# Mutating a minibinder against a MarR family regulator

The target is a DNA-binding MarR family transcriptional regulator from Nonomuraea.

Target sequence: MDRPIGYWLKHLDNLLESAMDQALETVTRREWQVLNAAAQGGGSGPMPFDGVEEAVERLVARGWLSDERLTEAGKAAHAEIAERVGRFRRQVSAGVTPEEYQATVDVLRRMAANLTGPPTS

Starting binder, 92 residues: SLSEEEKKEIEKFLSALPSHLKSYGLLTENGKISNFSEAREYVKDYIKGIEKKYGVKLDESDIRKGISASKNLSDKQKEEVIELAVDYLKSQ

The predicted pose of the binder on its target:
């Protein structure tokens, strides 16, 4: 039974969100953002969203962050989480060729454009 | 209702967005978004954060002006981030 594209878009989006939450299981999304910034050397300036200071405090308390830099334990933790995120992303694309991926993206882009662009009359 | 100082602060936040994505590992030197799902969520949080902080609603013109003011980033990098942010706005 062929389900329509809208079903698959919703279903896949929910699955991707759930899988990301599982990959991050030991940290919140805000903590993950702070870890990534520290791993890249930091220095992007202040962020306009809430929760950054609290995330920093929790990461310092875990011994993963010190003076805005990853500790050795923090580097190890970041690498382990990054590997789980990478594994999840590779699994999503398993059995999908680069050509299939690009064709899918092109179709979705055109459909989105039909909904946000001028009428084609 | 926005002061000139607040308008400058908003532009400064928007102009920093590409550098944030780069430091998060989401924007490469050649202008590629390395993980669109994470980048889109970051951009969403970033824009919502500005809107909440200043009590405003950003539009496409604000986004294009602010991100175009980014320093030390290529035109390709800036345009890719602009497209992502505008796509987010259009889905609202």
């Amino acid at each position: 039974m062929d389900r329509p594209i809208g079903y698959w878009l919703k279903h896949l989006d929910n699955l991707l969100e759930s899988a990301m939450d599982q990959a991050l299981e030991t940290v919140t999304r805000r903590e993950w953002q702070v870890l990534n910034a520290a791993a890249q050397g930091g220095g992007s300036g202040p962020m306009p969203f809430d929760g950054v200071e609290e995330a920093v405090e929790r990461l310092v308390a875990r011994g993963w962050l010190s003076d805005e830099r990853l500790t050795e334990a923090g580097k190890a933790a970041h690498a382990e989480i990054a590997e789980r995120v990478g594994r999840f992303r590779r699994q999503v694309s398993a059995g999908v060729t680069p050509e299939e991926y690009q064709a899918t993206v092109d179709v979705l882009r055109r459909m989105a454009a039909n909904l946000t662009g001028p009428p084609t009359s | 209702s926005l002061s000139e100082e607040e308008k400058k602060e908003i532009e400064k936040f928007l102009s920093a967005l590409p550098s944030h994505l780069k430091s998060y590992g989401l924007l490469t030197e050649n202008g590629k978004i390395s993980n669109f799902s994470e980048a889109r969520e970051y951009v969403k949080d970033y824009i919502k954060g500005i809107e909440k902080k200043y009590g405003v609603k950003l539009d496409e013109s604000d986004i294009r002006k602010g991100i175009s003011a980014s320093k030390n980033l290529s035109d390709k990098q800036k345009e890719e981030v602009i497209e992502l942010a505008v796509d987010y706005l259009k889905s609202q």

All structures and binding outcomes here are computed predictions, not measurements.

## 1. Positions 34 and 50

Mutating the binder from S to K at position 34 and I to D at position 50 gives a large predicted loss against the starting design, our first reference. Binder S34, in a loop, only grazes target R89, while I50 on helix 2 rests against target P48. The variant has no reliable pose. Lysine near arginine and a charge against proline are both plausible causes.

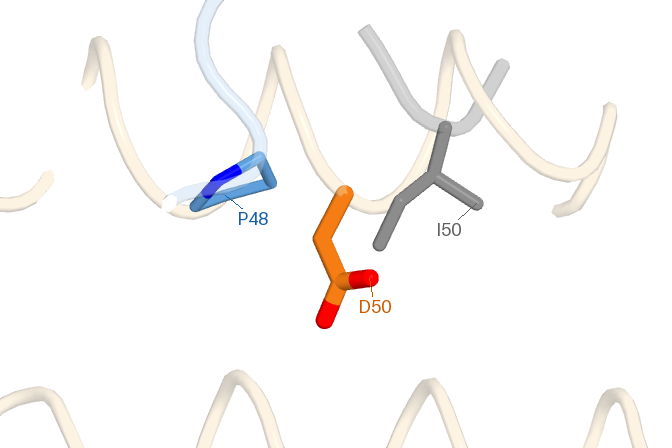
I to D at position 50 near target P48, with the old side chain gray, the new one orange and target residues blue. Only one of the repeated predictions is pictured each time, with dashes for its possible hydrogen bonds; the description keeps to bonds found in a majority of the models.

## 2. Positions 24 and 46

With Y to F at position 24 and Y to E at position 46, predicted affinity is much lower. In the reference, Y24 on helix 1 meets target W32 and Q33, and Y46 on helix 2 covers target P48 and F49. The variant cannot be placed with confidence. Putting a charge on that nonpolar patch seems more disruptive than removing a hydroxyl, but the effects are not separated.

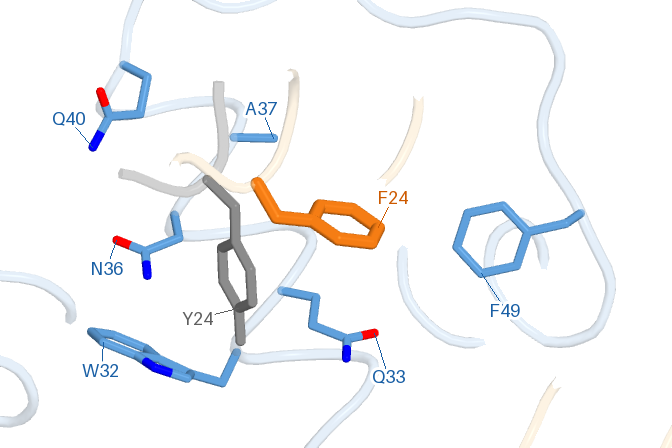
Y to F at position 24, with target W32, Q33 and N36.

## 3. Positions 20 and 49

Pairing H to Q at position 20 with G to V at position 49 makes the modelled interaction much weaker. Binder H20, on helix 1, touches target S44 and M47 and hydrogen-bonds to the S44 backbone. Binder G49, on helix 2, skims target P48 and F49. No dependable pose emerges, and either the missing ring or valine's bulk could be responsible.

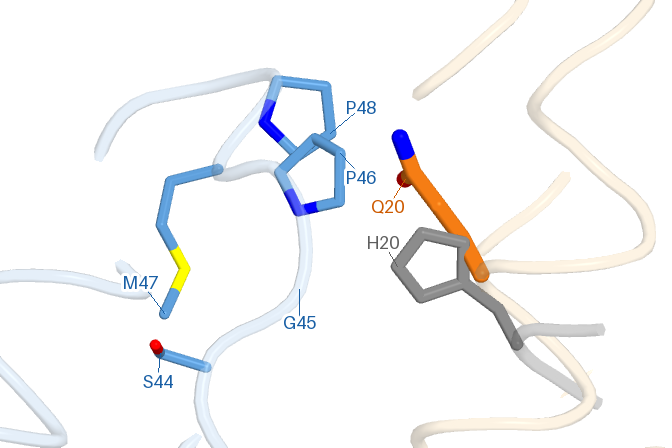
H to Q at position 20 beside target S44 through P48.

## 4. Positions 13 and 24

F to A at position 13 and Y to L at position 24 bring a large predicted loss. Binder F13, on helix 1, lies across target P46, M47 and P48, a surface alanine is probably too small to cover. The ring facing target W32 and Q33 also disappears, and the pose is uncertain.

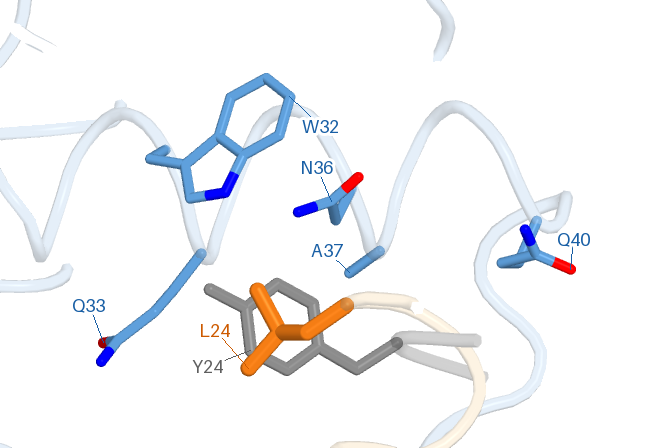
Y to L at position 24, with target W32, Q33 and N36.

## 5. Positions 20 and 41

Predicted affinity is lower with H to Q at position 20 and E to D at position 41. The pose is again unreliable. Binder E41, on helix 2, hardly reaches target R29, so suspicion falls on replacing the better-connected histidine.

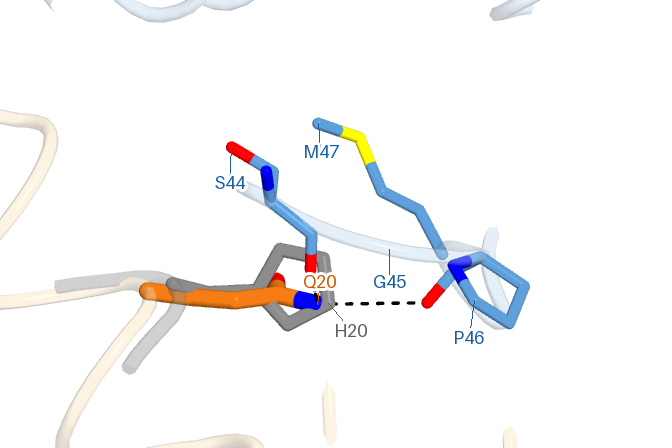
H to Q at position 20 beside target S44 through M47.

## 6. Positions 13 and 24

The modelled interaction gets weaker with F to L at position 13 and Y to L at position 24. Binder L13 keeps target P46 and P48 but misses M47. L24 trades target W32 for N36, retains Q33 and forms a backbone hydrogen bond to R89. New salt bridges, from binder E38 and E80 to target R89 and R109 respectively, do not compensate. The loss is milder than in variant 4, suggesting that leucine covers the target loop better than alanine.

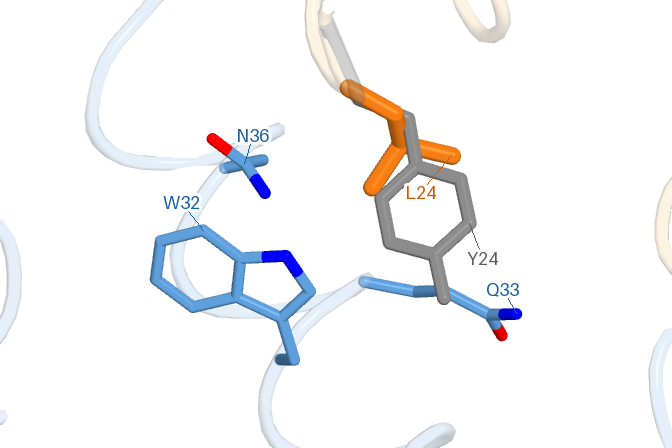
Y to L at position 24 near target W32, Q33 and N36, with the old binder overlaid on the new pose.

## 7. Position 49

G to R at position 49, alone, produces a large predicted loss. Where glycine just brushes target P48 and F49, a long, charged side chain probably cannot be accommodated, although there is no trustworthy pose to confirm this.

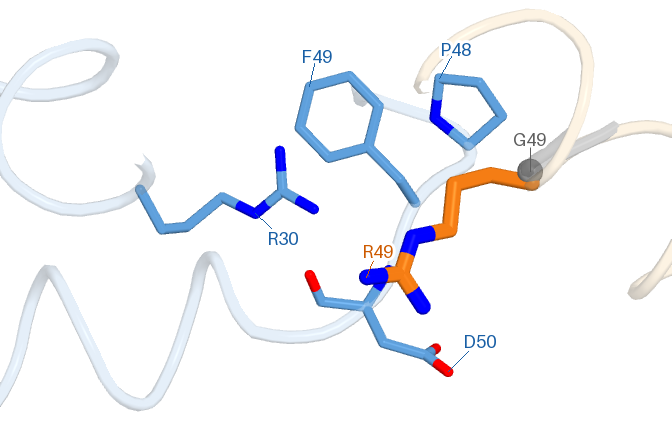
G to R at position 49 near target R30, P48, F49 and D50, with the variant overlaid on the earlier pose.

## 8. Positions 13 and 24

F to Y at position 13 and Y to N at position 24 give a predicted gain, and this variant becomes the reference. Binder Y13 preserves the ring's contacts with target P46, M47 and P48. N24 leaves target W32 and Q33 and hydrogen-bonds to N36, as suits a small amide, adding a backbone hydrogen bond to R89. Binder K12 and Y46 now engage target P46, and binder E38 forms a salt bridge with target R89. Neither mutation can be credited alone.

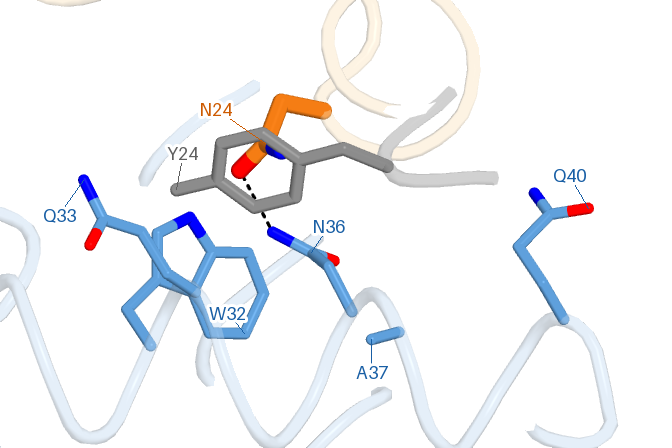
Y to N at position 24 among target W32, Q33, N36 and Q40.

## 9. Position 38

After E to D at position 38, predicted affinity is lower. This helix 2 residue keeps its salt bridge to target R89, but binder N24 loses its hydrogen bond to target N36, K12 leaves target P46 and S23 leaves target Q40. Binder S19 and S23 gain hydrogen bonds to target S44. The shorter acid may maintain its bridge at the expense of the fit elsewhere.

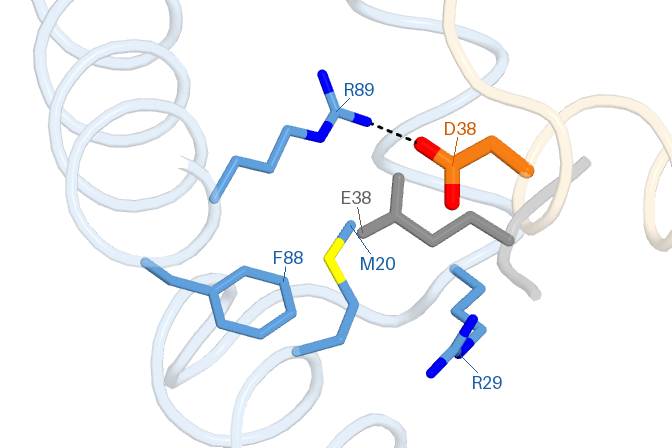
E to D at position 38, with target M20, R29, F88 and R89.

## 10. Position 37

S to D at position 37 makes the modelled interaction stronger, giving a new reference. On helix 2, serine's hydrogen bond to target D13 gives way to two nearby negative charges and a contact with target L16. That local chemistry does not explain the gain. Contacts elsewhere may: binder F36 reaches target Y101 and V105, and binder D87 forms a salt bridge with target R109.

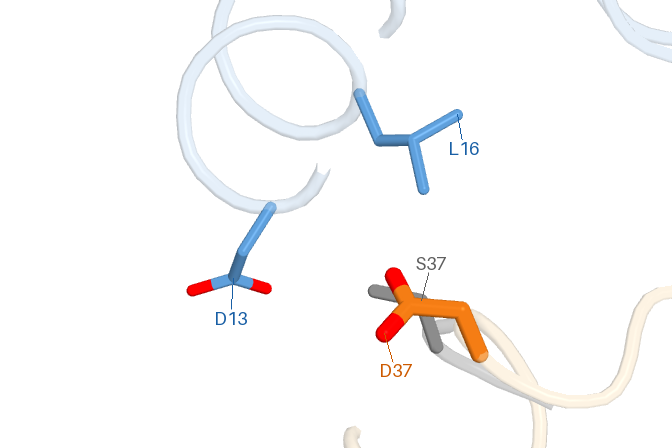
S to D at position 37 beside target D13 and L16.

## 11. Positions 46 and 49

Predicted affinity is higher with Y to W at position 46 and G to A at position 49, and both are carried forward. The broader ring of binder W46 adds target M47 to P48 and F49. Binder A49 settles against target P48 and F49, apparently fitting where valine and arginine may not. Binder S19 and S23 also gain hydrogen bonds to target Q40. The two mutations' shares are unknown.

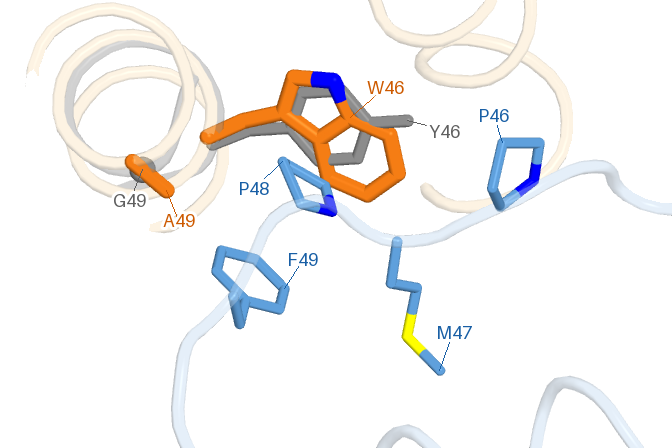
Y to W at position 46 and G to A at position 49, against target P46 through F49.

## 12. Positions 36 and 41

F to P at position 36 and E to G at position 41 yield a predicted gain and become part of the reference. Binder F36, on helix 2, touches target V105 and R109 and makes a backbone hydrogen bond to Y101, all of which proline gives up. Neither residue at position 41 has a lasting target contact. Binder D87 loses its salt bridge, while S19 gains a hydrogen bond to target S44. These contacts leave the gain largely unexplained.

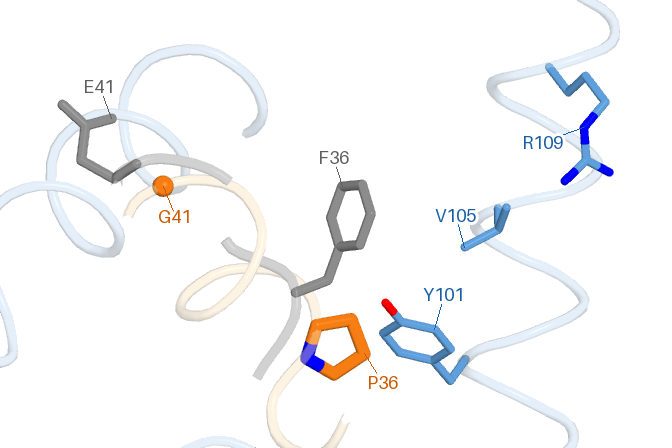
F to P at position 36 and E to G at position 41, with target Y101, V105 and R109.

## 13. Positions 38 and 50

The modelled interaction gets much weaker with E to K at position 38 and I to S at position 50. Reversing the charge removes the salt bridge to target R89, and serine scarcely reaches target P48. The binder shifts, separating its A16 from target G45 and its S19 from target Q40. Either mutation could contribute.

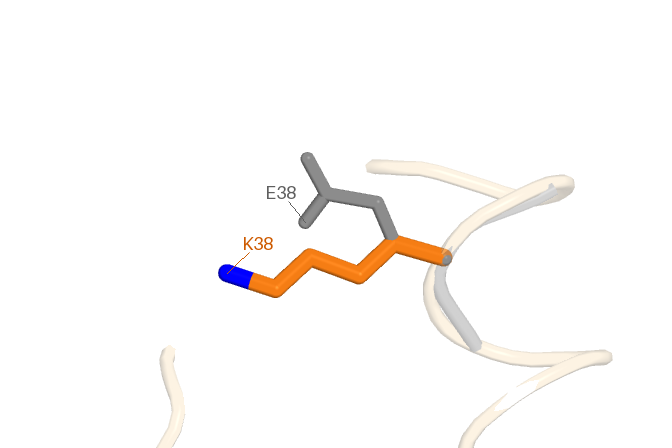
E to K at position 38, with the old binder overlaid on the new pose and no target residue close enough to draw.

## 14. Positions 13 and 20

A large predicted loss follows Y to F at position 13 and H to Q at position 20. Both positions keep their target partners: P46 through P48 for the ring, and S44, M47 and the G45 backbone for glutamine. However, binder S19 loses its hydrogen bonds to target Q40 and S44. Every variant carrying Q20 fares worse, hinting that histidine helps seat helix 1, though that mutation is never tested alone.

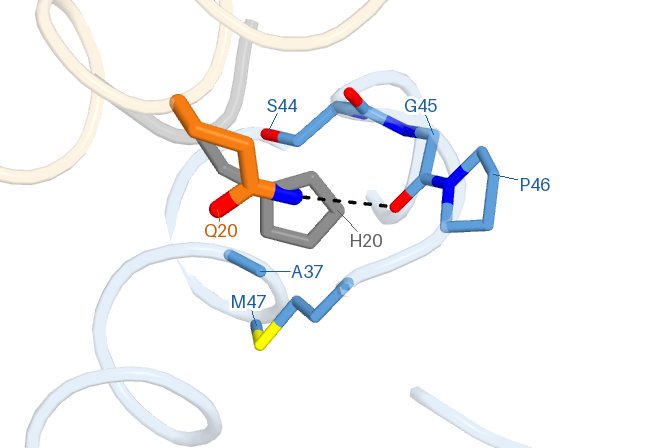
H to Q at position 20 near target A37 and S44 through M47.

## 15. Positions 24 and 26

With N to L at position 24 and L to V at position 26, predicted affinity is lower. Binder L24 touches target Q33 and N36 and keeps the backbone bond to R89, but its side chain cannot hydrogen-bond to N36, a likely cost. Loop position 26 only grazes target R89 either way. New contacts from binder P36 to target Y101 and binder E38 to target M20 do not offset the loss.

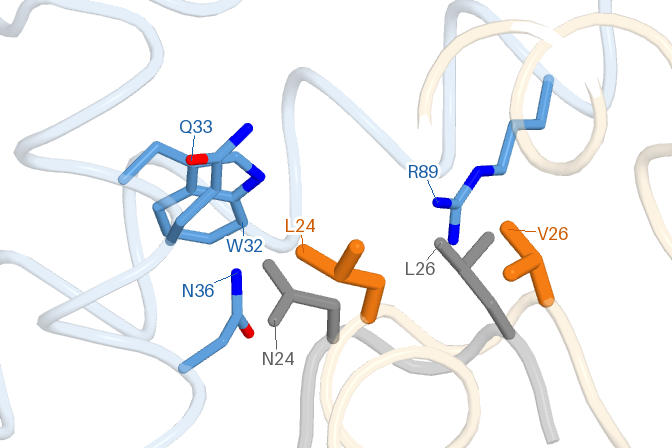
N to L at position 24 and L to V at position 26, with target W32, Q33, N36 and R89.

## 16. Positions 24 and 38

Combining N to L at position 24 with E to F at position 38 leaves the modelled interaction much weaker. Binder L24 loses target N36 and R89 and just brushes Q40, while F38 finds no stable partner. Binder S19 again loses its hydrogen bonds. The steeper drop than in variant 15 suggests an added cost from removing the salt bridge to target R89.

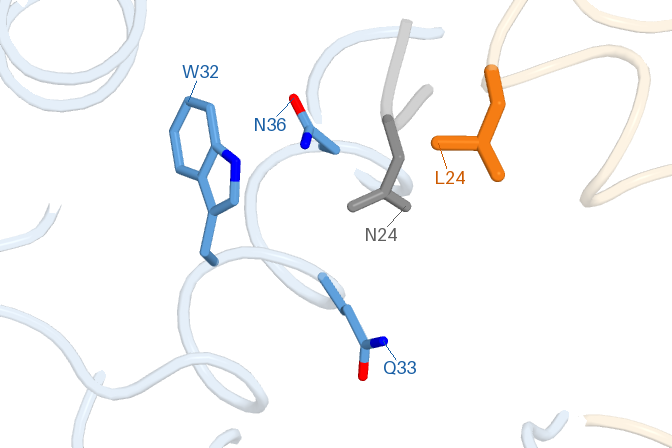
N to L at position 24, with target W32, Q33 and N36.

## 17. Position 46

W to I at position 46 causes a large predicted loss. Tryptophan spans target M47, P48 and F49, whereas the isoleucine variant has no credible pose. Hydrophobicity alone seems insufficient, and a broad aromatic face probably matters.

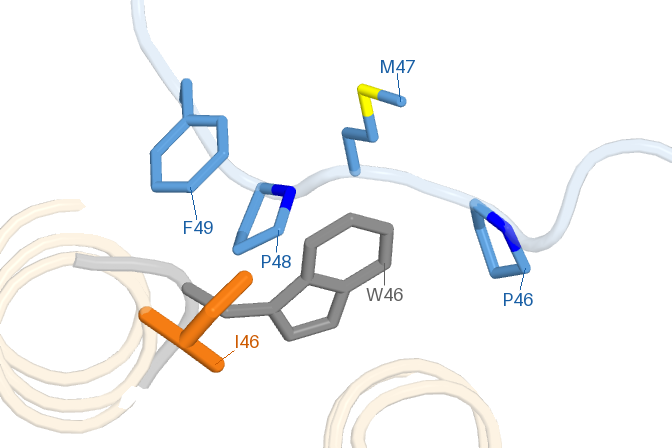
W to I at position 46 beside target P46 through F49.

## What the predictions favor

The best design is variant 12, with a confidently modelled interface and much higher predicted affinity than the start. It carries Y13, N24, P36, D37, G41, W46 and A49.

Final binder: SLSEEEKKEIEKYLSALPSHLKSNGLLTENGKISNPDEARGYVKDWIKAIEKKYGVKLDESDIRKGISASKNLSDKQKEEVIELAVDYLKSQ

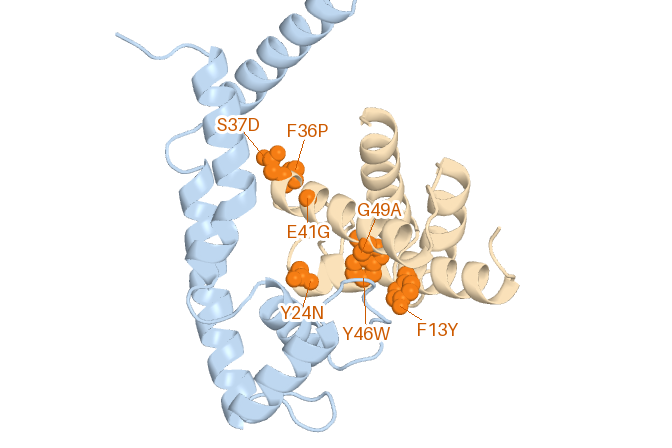
The final complex, with the target pale blue, the binder pale orange and side chains that differ from the start as orange spheres.

The predictions favor enclosing the target's loop from P46 to F49 with aromatic rings at binder positions 13 and 46, a small alanine at 49 and a nonpolar isoleucine at 50. Binder Y42 and D45 also cover target F49, and binder K52 pairs with target D50, though these positions are not varied.

Beside this patch, the models favor polar partners: binder H20 at target S44, G45 and M47, binder S19 and S23 at target Q40, and binder N24 at target N36. Target R89 is best served by glutamate at binder position 38, where even aspartate lowers predicted affinity.

The changes to avoid, many seen only in pairs, are removing the rings at binder positions 13, 20 or 46, adding bulk beyond alanine at 49, placing a polar residue at 50 or leucine at 24, and shortening or removing the acid at 38.